# Shaping a minibinder for the lipoprotein Blc

The target is the outer membrane lipoprotein Blc: MRLPRLLLSFAALLPLAALAQQPVRAVPALDISRYAGQWHEIAHLPVSFQKKCRSDITASYTLRDDGLIGVRNGCRVADGSLTQADGVARPVAGHPGQLQVRFAPEWLSWIPLVWADYWVIALDPDYQWAVVGEPDRKYLWILSRSPEMPRAQFEQLKATATQMGYDLSPLIVAAPLR

The starting minibinder is: MSKKTKRKVKKAFIKLLEDILKKEGYEQPYAGTLNEDAEFSDDELREYIENLIEYFKDEGEYEYAEQFEKILKEIE

Modelled complex:
Amino acid sequence: MRLPRLLLSFAALLPLAALAQQPVRAVPALDISRYAGQWHEIAHLPVSFQKKCRSDITASYTLRDDGLIGVRNGCRVADGSLTQADGVARPVAGHPGQLQVRFAPEWLSWIPLVWADYWVIALDPDYQWAVVGEPDRKYLWILSRSPEMPRAQFEQLKATATQMGYDLSPLIVAAPLR
Amino acid sequence: MSKKTKRKVKKAFIKLLEDILKKEGYEQPYAGTLNEDAEFSDDELREYIENLIEYFKDEGEYEYAEQFEKILKEIE
């Protein structure tokens, strides 16, 4: 008589959403030399700093001799001109799929505030597509080496992110789905 | 410092740094510049402010240095 019905009722009231939520996890391995080069953005969650971008949204990564990663984000704006932002990424020790990215000037790089989490949460074995996010689920990018993506592949990547607890209802598709 | 004072000083620090970065042209069209969720101790915050004051004085940016000095006085 130490099994009150209250314990069974409490367990039965657990919301399905809480049981479905998974932590955001970065990939267990990331080869920076293979990850380098140009990526096209297929889709992203809304962010204020991308509002001006109309098309041709890209991210390019260059492995530097000092072990840092050069970052160049670019897009085409409404007047048809190209704009870009240059930053630096650094690896997170002991977490191969985690980077941190800085766009603030280098003389501020000693302040943690200027570094944002960049987690590769899904990665093609042949480095042809990637999903990038961070633990707070504020940001998500679906990246491809091609400026387009098969719809079946895109739907699979959305499902992966949803299983990690992302709400993709506001997701913006920025490139053709075939 | 009290928790209320710590939060006020951190918010003022982030705001001032953000305003300076924007004024100096480091705001980029599709790049966030500051991580507002960053964690740091009171001692780390004091050290950041003190180092920025010295940096801006060395650069001849005395108005920026003075603004950080005002924030530093809130810490004691």

All structures and binding changes here are computed, not measured.

## The binder's helices and connecting loop

Is there a predicted binding penalty from F56L, where the binder's helix 2 rests on the target's Trp107? Yes, a plain one. No reliable pose emerges, perhaps because leucine offers tryptophan less surface than an aromatic ring does.

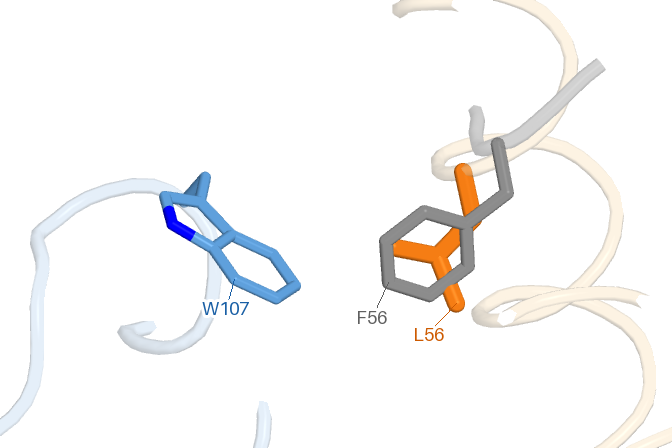
F56L beside the target's Trp107, with the old side chain gray, the new one orange and target residues blue. Only one of the repeated predictions is pictured each time, with dashes for its possible hydrogen bonds; the discussion ignores those that don't recur across predictions.

The binder's Ile14, in helix 1, touches target Leu113. In the loop, Gln28 hydrogen-bonds to the target's Asp86 and Phe103 backbone, and Tyr30 to its Phe49 backbone. Do I14P, Q28E and Y30F improve complementarity? No, predicted binding is about unchanged. Pro14 still touches Leu113, and those hydrogen bonds disappear without an evident net cost. The starting sequence remains the working design.

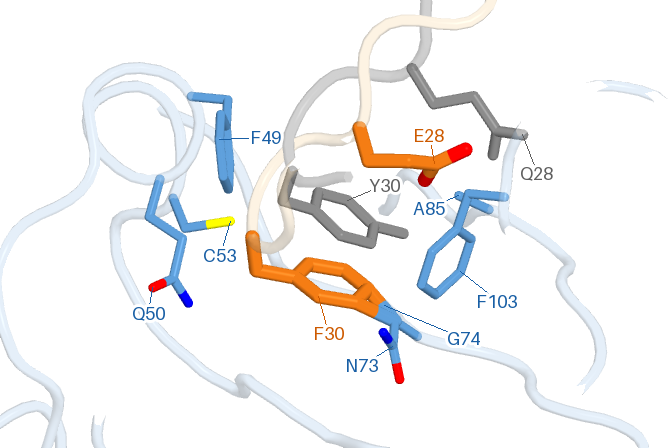
Y30F and Q28E near the target's Phe49, Gln50, Asn73, Ala85 and Phe103.

Does I14D alone, at that same contact with target Leu113, make a better binder? No, a far poorer one is predicted, with no dependable pose. A charge probably sits badly against this greasy side chain.

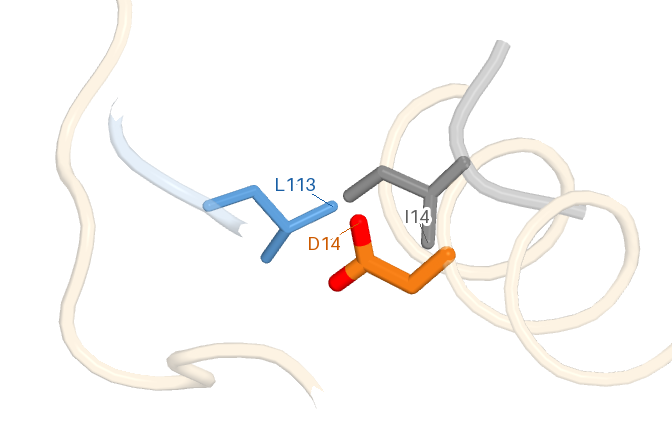
I14D beside the target's Leu113.

The binder's Leu17 meets target Leu108, Tyr30 meets Gln50, Cys53 and Asn73, and Glu36 grazes Leu113. Would L17F, Y30W and E36R improve our hit? No, the model predicts a setback. Both new rings reach more of the target, but binder Leu21 leaves Pro105 and Ala38 leaves Leu113. Extra bulk may disturb the fit nearby.

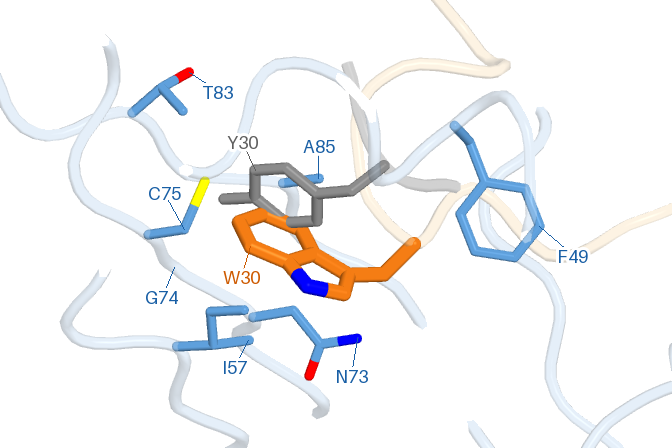
Y30W among the target's Phe49, Ile57, Asn73, Cys75 and Ala85.

## The loop and the target's aromatic residues

Besides Tyr30, this step changes the binder's Gly32, which skims target Phe49 and Phe103, and Asn51, which lies on Trp110. Do Y30F, G32P and N51R strengthen or weaken the complex? They are predicted to strengthen it, and all enter the working design. Phe30 meets target Asn73 and Gly74, Pro32 meets Phe49 and Tyr139, and Arg51 stays on Trp110. Proline may steady the loop, though no swap can be credited alone.

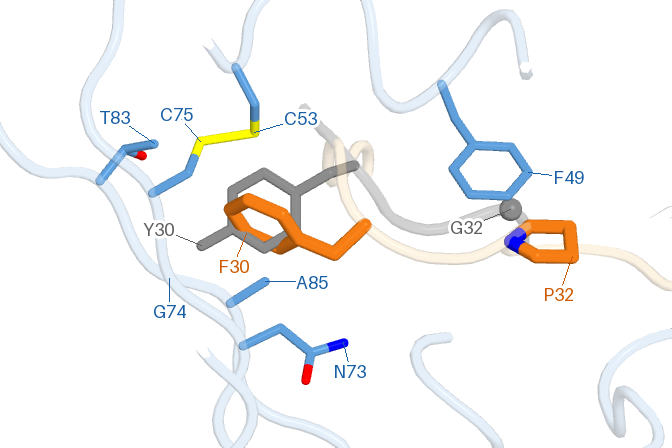
Y30F and G32P near the target's Phe49, Asn73, Gly74 and Ala85.

Binder Gln28 now leans on target Ala85 and Phe103. Any penalty from Q28R, F30K and R51F, which also replace the contacts with Asn73, Gly74 and Trp110? Yes, a large one is predicted, and no convincing pose remains. Trading the ring at position 30 for a flexible, charged chain is one plausible cause.

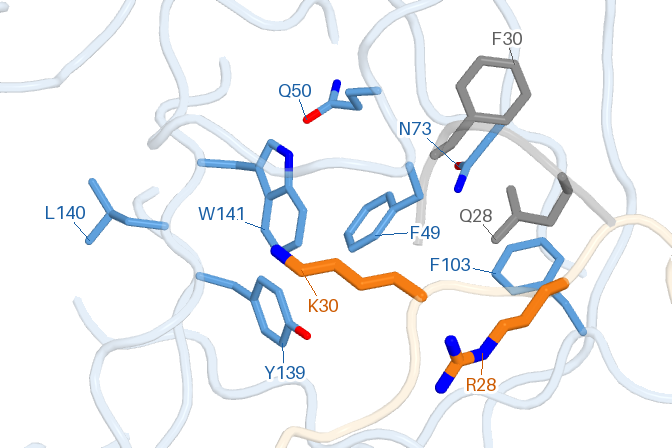
F30K and Q28R, laid onto the earlier pose, near the target's Phe49, Gln50, Asn73 and Phe103.

The binder's Thr33 touches target Ala104. Does T33L improve complementarity? Yes, modelled binding improves, and the swap is kept. Leu33 lies against target Phe103, where a longer nonpolar chain likely suits the ring, even though binder Ile14 slips off Leu113.

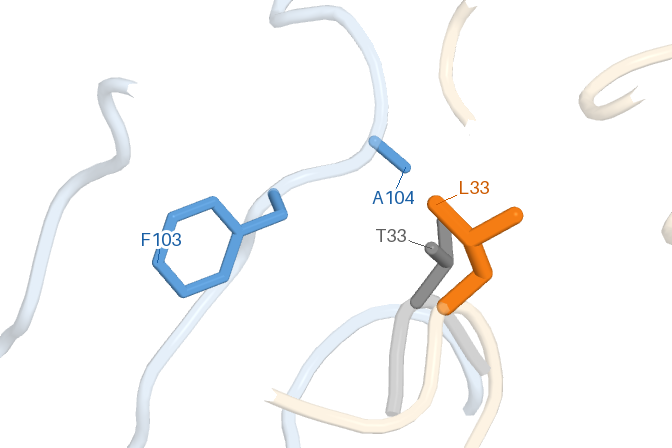
T33L beside the target's Phe103 and Ala104.

Binder Phe30 now nestles among target Cys53, Asn73 to Cys75 and Thr83 to Ala85. Leu34 touches the target's Leu113 and Val114, and Ala38 its Leu113. Do F30Y, L34F and A38K make a better binder? Yes, by prediction, and all are carried forward. The restored Tyr30 adds contact with target Phe49 and a hydrogen bond to Gln50, Phe34 keeps both partners, and Lys38 also reaches Pro112. Binder Tyr26 gains a hydrogen bond to the target's Phe103 backbone. These gains may share the credit.

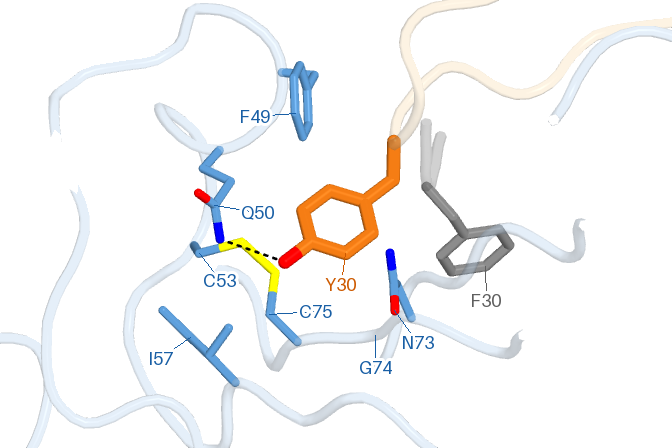
F30Y, with the old binder laid onto the new pose, among the target's Phe49, Gln50, Cys53 and Asn73.

## The loop's pocket and the Leu113 patch

With binder Tyr30 in that pocket, Ala31 on target Phe103 and Tyr55 on Trp107, would Y30H, A31P and Y55F improve our hit? No, they bring a large predicted setback. His30 retains only target Phe49, Pro31 adds Phe49, and Phe55 holds Trp107. Binder Tyr26 and Gln28 lose their hydrogen bonds to Phe103, suggesting a displaced loop.

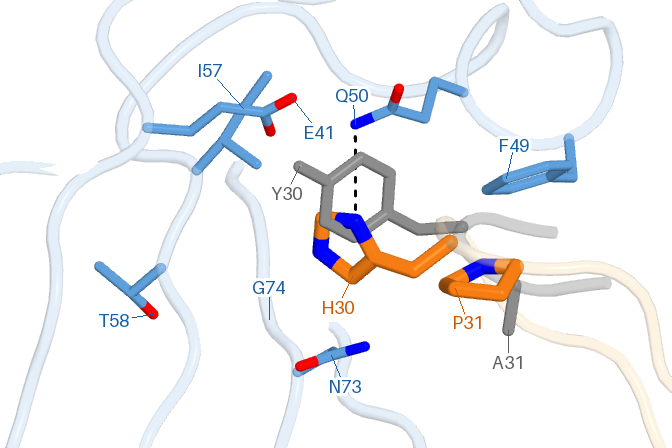
Y30H and A31P, with the old binder laid onto the new pose, near the target's Phe49, Gln50 and Asn73.

Binder Ile14 is back on target Leu113, Gln28 bonds to the backbone of Asp86 and Phe103, and Asn35 to that of Leu113 and Trp115. Do I14E, Q28H and N35E strengthen or weaken the complex? They weaken it sharply in the model. Glu14 sets a charge against Leu113, and His28 forfeits both bonds. Glu35 forms a salt bridge with target Lys138 but approaches Asp117, Glu134 and Asp136, whose like charges probably repel it.

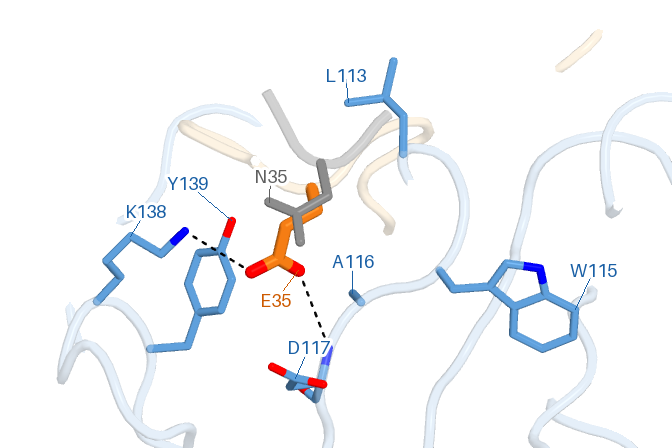
N35E near the target's Leu113, Trp115, Asp117 and Lys138.

The binder's Leu17 hardly reaches target Leu108, while Phe34 covers Leu113 and Val114, and Tyr55 meets Trp107. Any penalty from L17Y, F34H and Y55L? Yes, a heavy predicted one. Tyr17 gains contact with target Leu108 and Val114, but His34 loses Val114 and Leu55 moves from Trp107 to Trp110. A more polar residue at 34 and a missing ring at 55 could both matter.

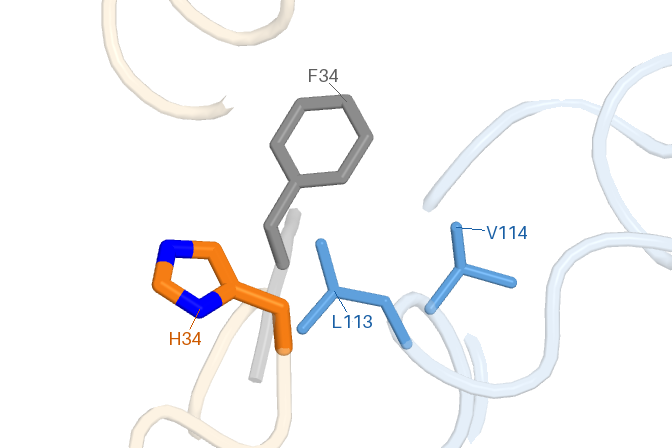
F34H beside the target's Leu113 and Val114.

## Helix 2 and the loop alongside it

Binder Tyr30 bonds to target Gln50, Pro32 sits on Phe49, and Tyr48 spans Trp110, Ile111 and Pro112. Do Y30F, P32F and Y48K improve complementarity? No, predicted binding falls steeply, leaving no trustworthy pose. Phe30 was tolerated earlier, so suspicion falls more on bulk at 32 or charge at 48.

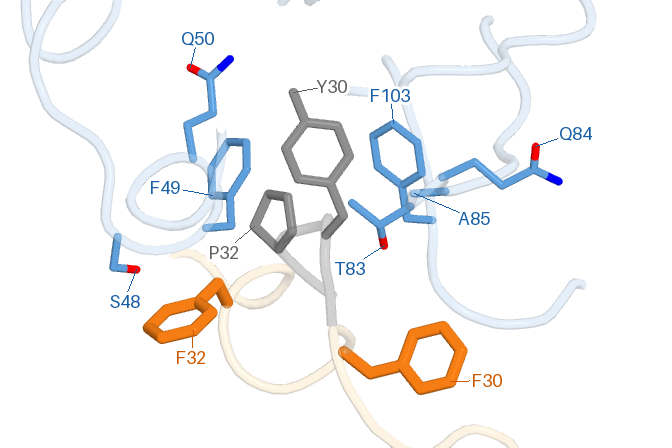
Y30F and P32F, laid onto the earlier pose, near the target's Phe49, Gln50, Ala85 and Phe103.

Does Y55F by itself, where the binder's tyrosine faces target Trp107, make a better binder? No, the two are predicted to be on par, and the working design keeps tyrosine. Phe55 preserves the contact, so the hydroxyl seems dispensable.

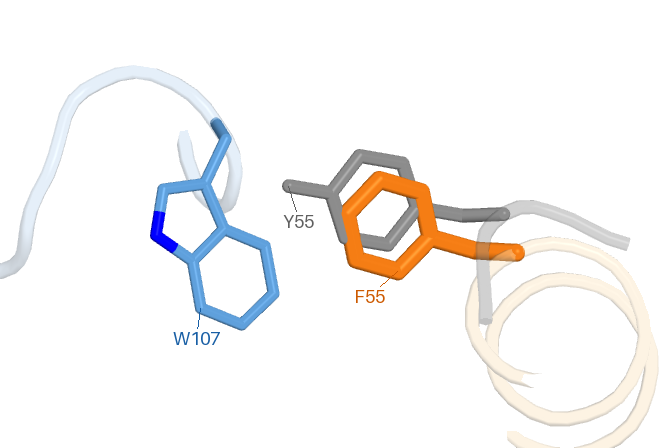
Y55F beside the target's Trp107.

Binder Gln28 bonds to the target's backbone, Pro32 rests on Phe49, and Leu33 on Phe103 and Ala104. Would Q28E, P32G and L33I improve our hit? No, the prediction is a major setback. Glu28 and Gly32 only brush the target, and Ile33 loses Phe103. Undoing several loop contacts together probably loosens its hold.

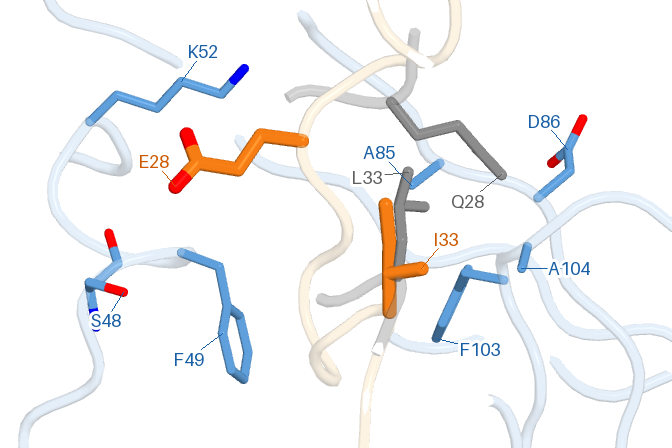
L33I and Q28E near the target's Phe49, Ala85, Asp86, Phe103 and Ala104.

The binder's Lys38 touches target Pro112 and Leu113, Phe40 touches Leu113, and Tyr48 covers Trp110 to Pro112. Do K38I, F40L and Y48I strengthen or weaken the complex? Neither, by prediction, so they are not adopted. Ile38 and Ile48 give up Pro112 while Leu40 picks it up, apparently leaving enough nonpolar cover.

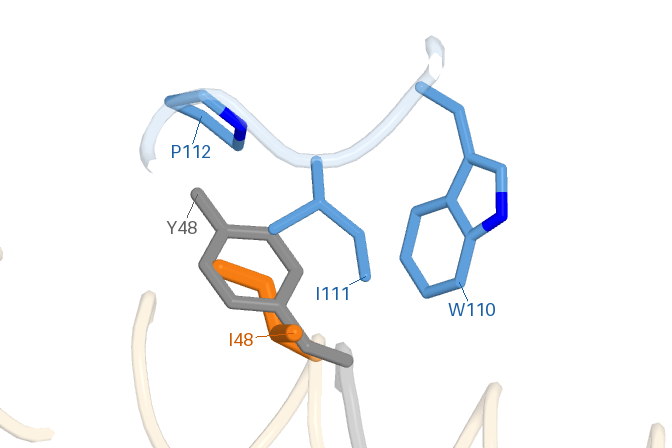
Y48I beside the target's Trp110, Ile111 and Pro112.

Any penalty from A31P alone, where the binder's alanine touches target Phe103? Yes, a large predicted one. Pro31 adds target Phe49, but binder Tyr26 loses Ala104 and its bond to Phe103, and Leu21 leaves Trp107. Proline likely forces an unsuitable loop shape here, which could also explain the earlier setback containing this swap.

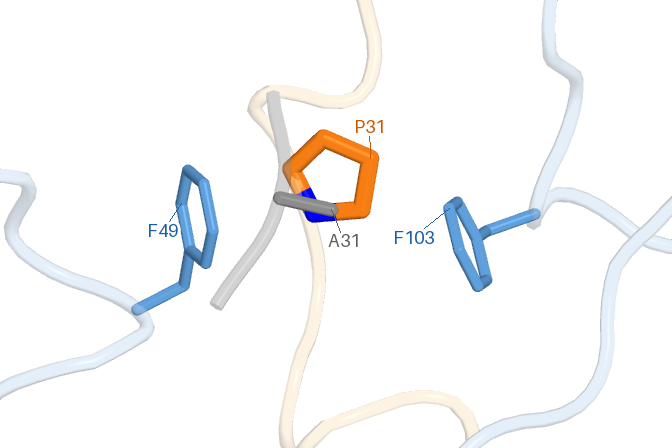
A31P, with the old binder laid onto the new pose, beside the target's Phe49 and Phe103.

## What Blc wants from a binder

The best design carries G32P, T33L, L34F, A38K and N51R, and is predicted to bind far better than the start, with a confidently modelled interface: MSKKTKRKVKKAFIKLLEDILKKEGYEQPYAPLFNEDKEFSDDELREYIERLIEYFKDEGEYEYAEQFEKILKEIE

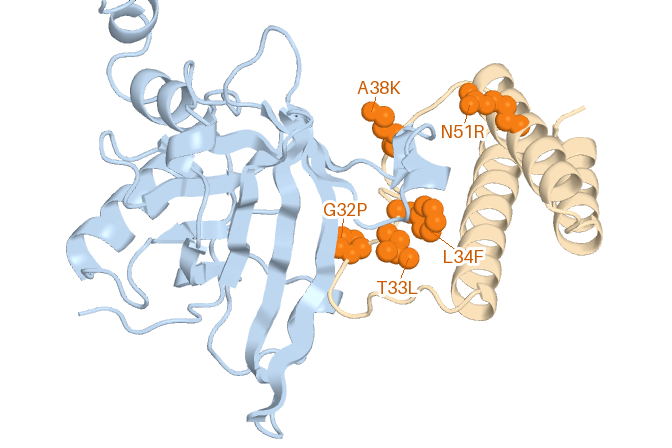
The final complex, with the target pale blue, the binder pale orange and side chains that differ from the start as orange spheres.

The predictions favor a loop with tyrosine or phenylalanine at binder position 30, in the pocket around target Asn73, followed by alanine, proline and leucine against Phe49 and Phe103. They also favor retaining binder Tyr26, Gln28 and Asn35, which hydrogen-bond to the target's backbone.

Along the target's stretch from Trp107 to Val114, they favor nonpolar cover from binder positions 14, 34, 40 and 48, with aromatic rings at 55 and 56 facing Trp107. They argue against aspartate at 14, proline at 31 and leucine at 56. Less certainly, since these came with other swaps, they discourage glutamate at 14 or 35, lysine at 30 or 48, and histidine at 30 or 34.